# Point mutations in a minibinder against a Paramecium protein-disulfide reductase

The target was a protein-disulfide reductase from Paramecium, or possibly one domain of it. Its binding site was largely helical, with adjoining loops.

Target sequence: MKNFSQFLSETLQEGNEIKTKPDFSKYQFWGLYFSASWCPPCRQFTGMLTNFYDEIRKSKTFEIVLVTHDENERDFIKYYQKMPWLAIPWTEKMAISQLTRICRPQTIPHLCIFDQEGNYVTCGARDDIAMYGMKAWNHWEDIAEERKKYRQK

Starting sequence of the 92-residue minibinder: QDEEYKEFIKELKEGIKIIEKNYKELKKIDFPKENRFQLTYIEQTLKELKETAKTLSEKPYNEKMEKYLKRILRYAREQLKHAPILIQIYKQ

The predicted pose of the binder on its target:
Amino acid sequence: MKNFSQFLSETLQEGNEIKTKPDFSKYQFWGLYFSASWCPPCRQFTGMLTNFYDEIRKSKTFEIVLVTHDENERDFIKYYQKMPWLAIPWTEKMAISQLTRICRPQTIPHLCIFDQEGNYVTCGARDDIAMYGMKAWNHWEDIAEERKKYRQK
Amino acid sequence: QDEEYKEFIKELKEGIKIIEKNYKELKKIDFPKENRFQLTYIEQTLKELKETAKTLSEKPYNEKMEKYLKRILRYAREQLKHAPILIQIYKQ
């Protein structure tokens, strides 16, 4: 069983602060969000993701970690200021590169979801939220249950 | 090539018209409060696609723009797929 949280940097950015990464097992689901300020579709999806994030957290334990594809620190900082979730710090280039290689986003914006144990659930979460709204959560629960069932065989 | 580029822009503009028609239908539907962001996302994406299509129409072909054009076409195709589904889901 692979815990994808182990590929995160030891510290994460929360707003303007750098903190030790939290225990991701406290989140029923958490996501890796690949995005950049130079990408117009990313800017639009970030708005939708923020709405989903704010609404779902009223009743569920959910967290997102931005993996920036911005080309310089200034653009990253300006873009991340609009986001309510965590980020890989700009200086953690190895973590950013490794996460990008592991998740292999063909294009951005890209959102991958992991469960409480850090197991992979899906990388189709952008479409899930766009098509199902808040019911994307139930879809992820169904996927996670099917994956758990398959792992127990 | 310049003619292939113009055909991509034409395709994008035609797709935008279809998305806009679907958006007008979605606006008539009383979305659940917690899912209204789906409509807002389509509205904002439509605005961005229109601005992009206008900008691309006013500039000569540029190889750097090919990468962005492929991304814009992908997102236009996603909206073409998503909007009729949302109409079907929420019409009832």

The site included a nonpolar surface around target F45, M48, F52 and I129 to M134, the prolines P40 and P41, and the charged residues R43, E55, R126 and D127. All structures and mutational effects described here were computed predictions for the interface, and none was measured. Each variant was made from and compared with the parent sequence, meaning the best design up to that point.

## 1. K64D

Binder K64, in helix 3, had no consistent contact with the target. Carrying K64D, the binder was predicted to bind about as well as the parent sequence. The variant could not be placed reliably, but the charge reversal probably lay too far from the target to matter. K64 was kept.

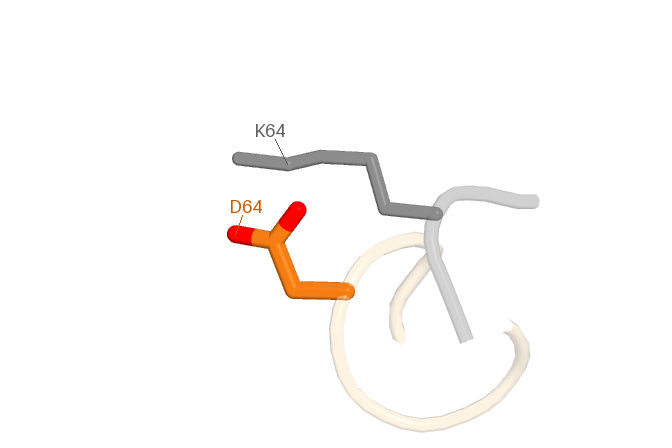
K64D, with the old side chain in gray and the new one in orange; target residues, blue in other close-ups, are too distant to be drawn. In every panel, a dashed line is a polar contact in that particular model; the text goes by what most predictions agree on, which may be fewer bonds.

## 2. Q38L

Binder Q38, in helix 2, hydrogen-bonded to the backbone of target A130 and M131 and rested against G133. Compared with the parent sequence, Q38L produced looser predicted binding and was discarded. Its bound arrangement was uncertain. A leucine side chain cannot form hydrogen bonds, which likely accounted for the loss.

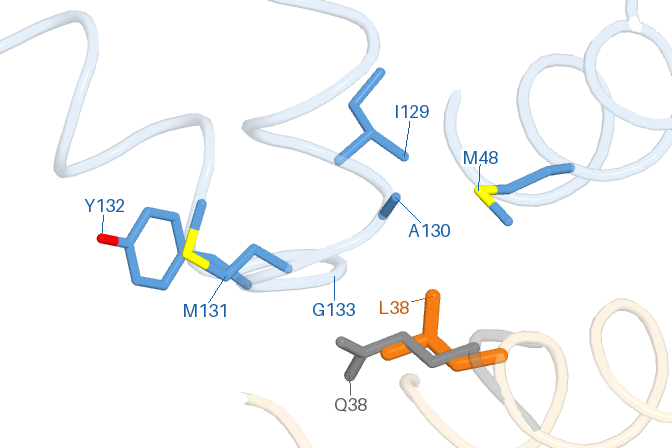
Q38L with target M48 and I129 to G133.

## 3. Y41V

Binder Y41, in helix 2, lay against target Q44, F45, M48 and A130. Given Y41V, modelled binding dropped, and tyrosine was retained. No dependable contacts emerged for valine, which was probably too short to cover this mostly nonpolar patch.

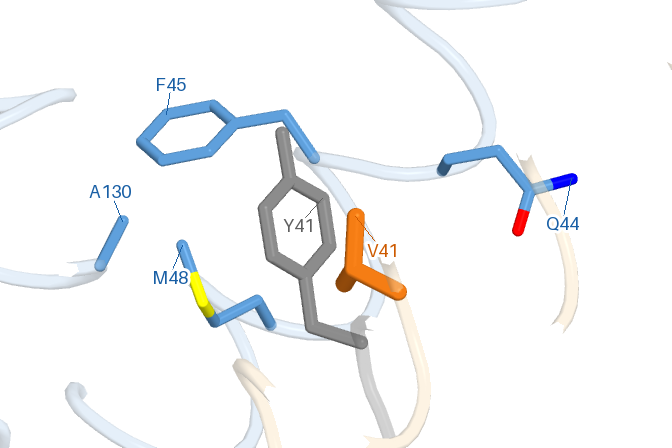
Y41V overlaid on the earlier design's pose, with target Q44, F45, M48 and A130.

## 4. Y41E

Y41E put a carboxylate in place of the same binder ring, beside target F45 and M48. The predicted effect was an impairment, so Y41 stayed. This variant also lacked a clear binding mode. Together, the two substitutions suggested that the patch needed a broad aromatic surface, which neither valine nor glutamate offers.

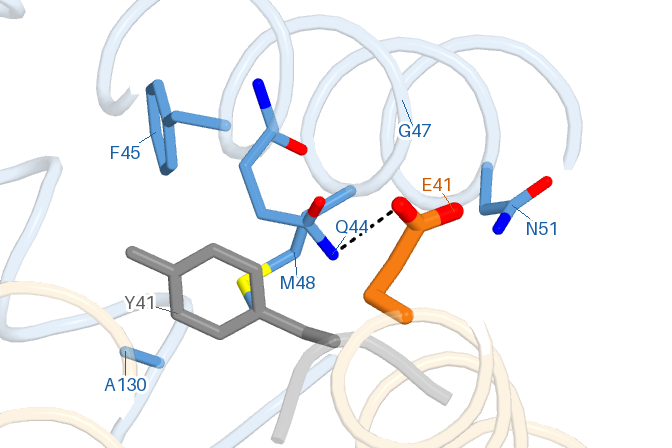
Y41E with target Q44, F45, G47, M48, N51 and A130.

## 5. T45L

Binder T45, in helix 2, only grazed target Q44. When T45L was introduced, the computed verdict was weaker binding, and the mutation was dropped. The geometry of the complex was unresolved. Leucine may have been too bulky here, although the original contact gave little evidence of a cause.

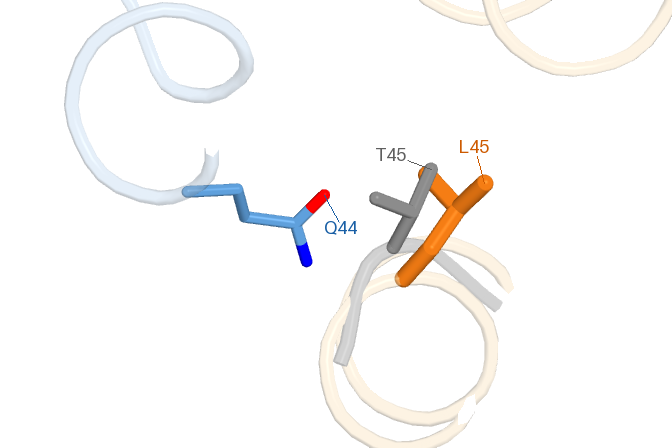
T45L with target Q44.

## 6. I85F

Binder I85, in helix 3, contacted target M131. Predicted affinity after I85F improved. F85 kept that contact and also reached target Y132, suggesting that the larger ring extended the nonpolar interface. Aromatic rings commonly pack well with both methionine and tyrosine. I85F entered the parent sequence.

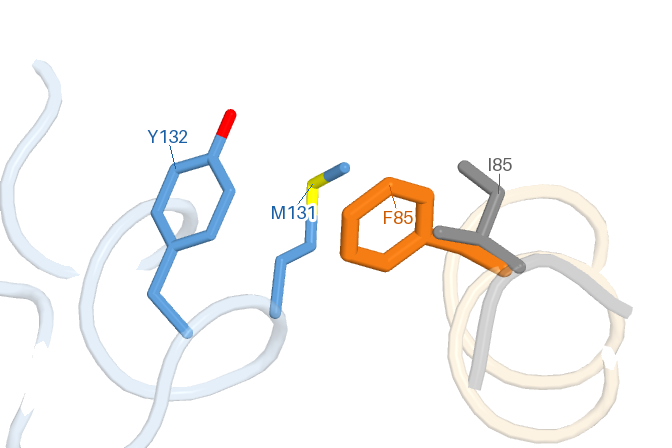
I85F with target M131 and Y132.

## 7. N35W

Binder N35, in the loop before helix 2, hydrogen-bonded to the backbone of target M134. With N35W, the design was expected to be a far weaker binder than the parent sequence, and it was set aside. Tryptophan could not be positioned with confidence. It probably sacrificed the hydrogen bond while adding bulk close to the target's main chain.

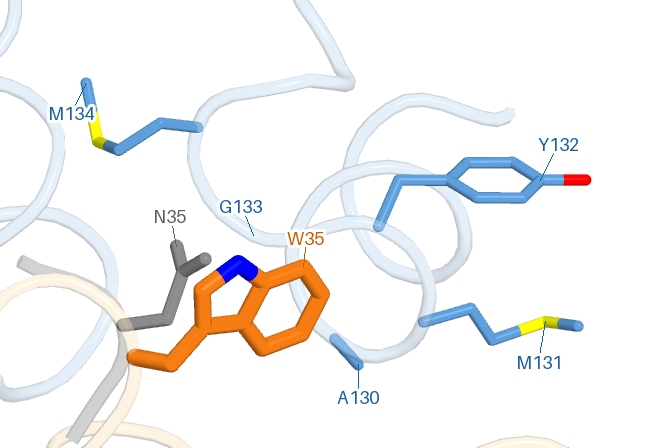
N35W overlaid on the earlier design's pose, with target A130 to M134.

## 8. H82D

In the parent sequence, H82 of helix 3 hydrogen-bonded to target D127 and touched A130 and M131. H82D produced much looser predicted binding, so histidine remained. No reliable complex was obtained. Aspartate likely replaced a hydrogen bond with repulsion from D127 and offered less surface for packing.

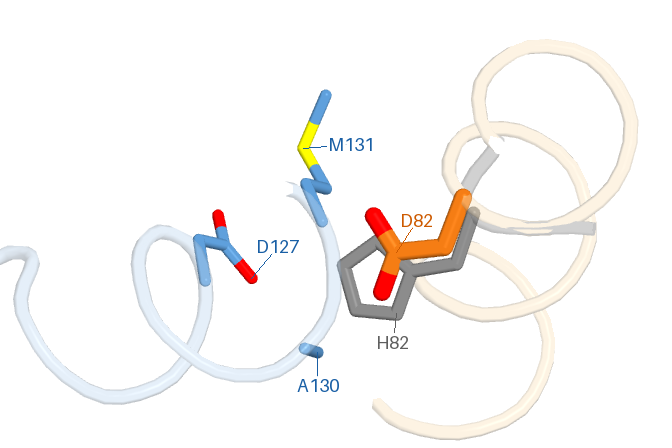
H82D overlaid on the earlier design's pose, with target D127, A130 and M131.

## 9. T45S

T45S removed a methyl group from the binder threonine that brushed target Q44. Modelled binding rose sharply. S45 still made only marginal contact with Q44, while binder R74 now lay near target R126, a pairing of like charges that would not normally help. These contacts did not explain the gain, though the contrast with leucine suggested a preference for a small side chain. T45S joined I85F in the parent sequence.

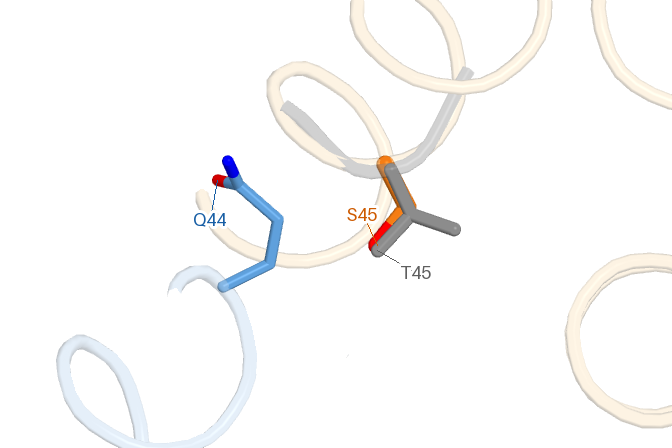
T45S with target Q44.

## 10. Q38L

Q38L was tested in the updated parent sequence, again removing the amide that bonded to the backbone of target A130 and M131. The prediction was a severe impairment, and Q38 was kept. The variant's placement was again doubtful. Losses in both backgrounds implied that nonpolar packing could not substitute for these hydrogen bonds.

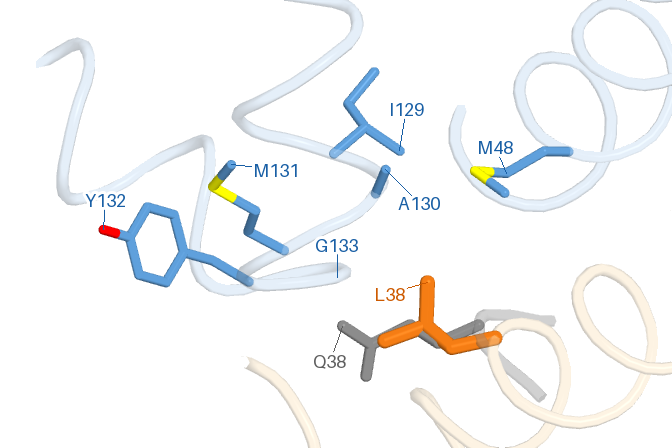
Q38L beside target M48 and I129 to G133.

## 11. Y75W

Binder Y75, in helix 3, rested on target P41. With Y75W introduced, the computed verdict for binding was improvement. W75 contacted target P40 and Q44 as well as P41. Proline rings stack favorably on aromatic faces, and the wider indole probably covered the pair more fully. Y75W was carried forward with T45S and I85F.

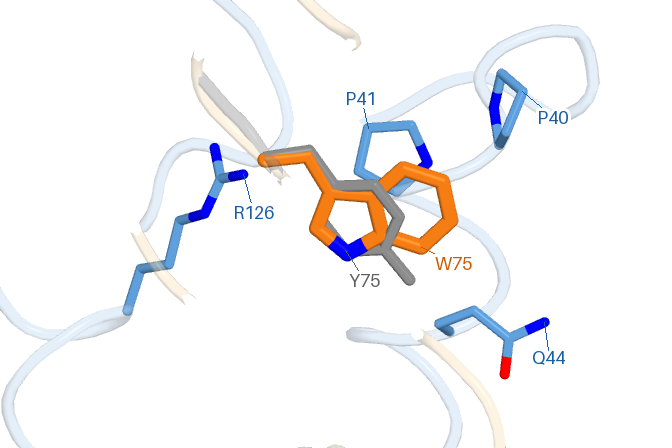
Y75W with target P40, P41, Q44 and R126.

## 12. K6E

Binder K6, in helix 1, made no persistent contact with the target. Predicted affinity after K6E was essentially unchanged. E6 likewise stayed clear of the interface, which presumably made its charge unimportant. The mutation was not adopted.

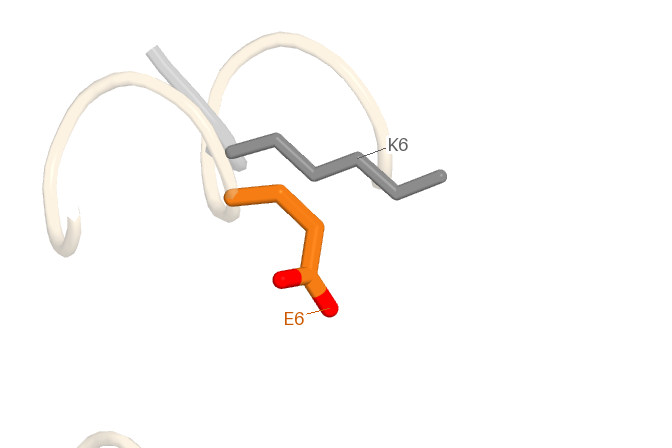
K6E, with no target residue near enough to be drawn.

## 13. H82D

H82D was revisited with S45 and W75 present, where binder H82 still bonded to target D127 and met A130 and M131. The variant was predicted to be a much weaker binder than the parent sequence and was rejected. Its orientation was again unclear, and placing a carboxylate beside D127 remained the likely cause.

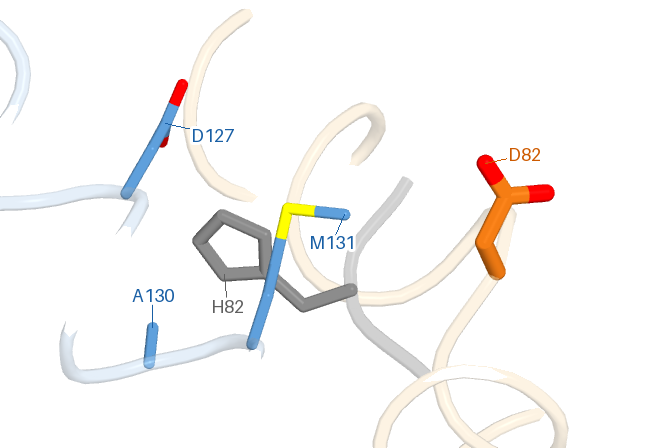
H82D superimposed on the earlier design's pose, beside target D127, A130 and M131.

## 14. F37S

Binder F37, in helix 2, sat among target M48, N51, F52, I129, G133 and M134. F37S gave far looser computed binding than the parent sequence, so F37 stayed. No trustworthy contacts could be assigned to serine. Being small and polar, it probably left this largely hydrophobic pocket unfilled.

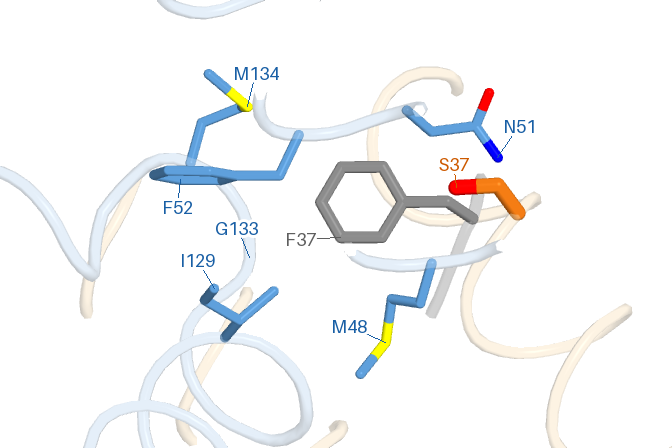
F37S overlaid on the earlier design's pose, with target M48, N51, F52, I129, G133 and M134.

## 15. Q44N

The binder's Q44, in helix 2, lightly touched the target's own Q44. Given Q44N, predicted binding stayed about level, and the parent sequence was unchanged. The shorter amide made the same glancing contact, suggesting that the length of this side chain mattered little.

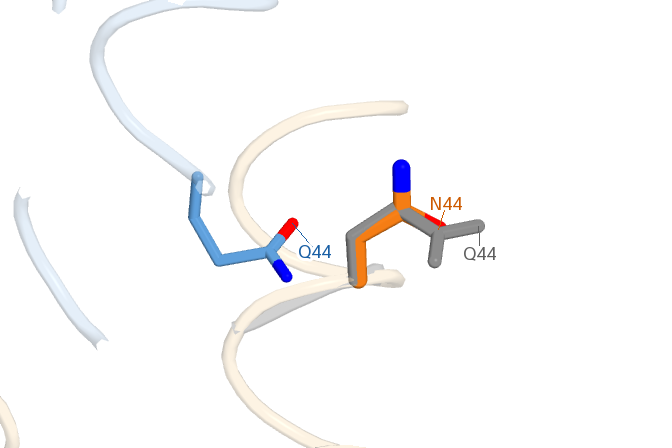
Binder Q44N with target Q44.

## 16. E34V

Binder E34, in the loop before helix 2, lay against target E55 and M134. The expected effect of E34V on binding was a large impairment, and glutamate was retained. The variant had no well-defined bound position. The short, branched valine may have lost packing or altered the loop, but the original contacts did not explain so large an effect.

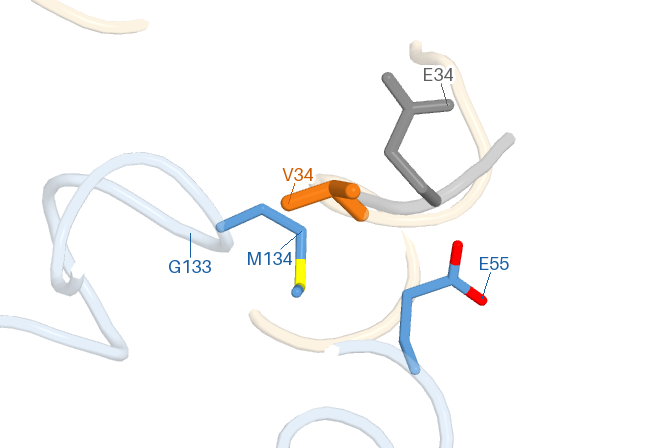
E34V overlaid on the earlier design's pose, with target E55, G133 and M134.

## Final design and target preferences

The best design carried T45S, Y75W and I85F. Its interface was modelled with confidence, and its predicted binding was far better than that of the starting design.

Final sequence: QDEEYKEFIKELKEGIKIIEKNYKELKKIDFPKENRFQLTYIEQSLKELKETAKTLSEKPYNEKMEKYLKRILRWAREQLKHAPFLIQIYKQ

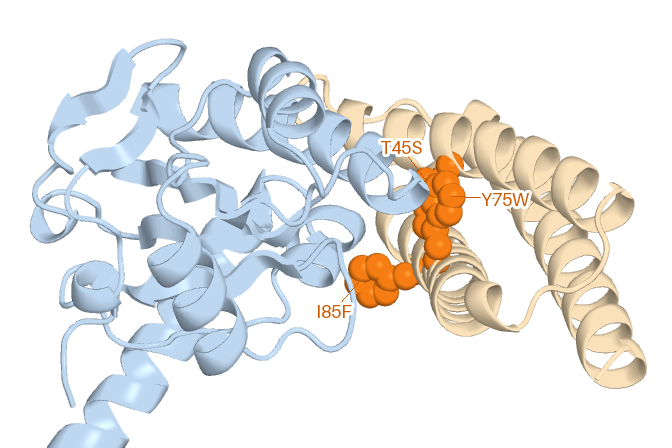
The final complex, with the target in pale blue, the binder in pale orange and the side chains from T45S, Y75W and I85F as orange spheres.

The predictions favored aromatic binder side chains over the target's nonpolar surfaces: F37 in the pocket around M48 and F52, Y41 against F45 and M48, W75 over P40 and P41, and F85 against M131 and Y132. They also favored hydrogen-bonding groups, with the binder amides N35 and Q38 meeting the target backbone and H82 pairing with target D127. Serine was preferred at binder position 45 and glutamate over valine at 34, for less clear reasons. Binder E48, E78 and K81 formed modelled salt bridges with target R43, R126 and D127, respectively, but were not varied.

The predictions disfavored shrinking the aromatics at binder positions 37 and 41, replacing the amides at 35 and 38 with hydrophobic groups, adding bulk at 45, and placing an acid at 82. The mutations tried at positions 6, 44 and 64 made little computed difference.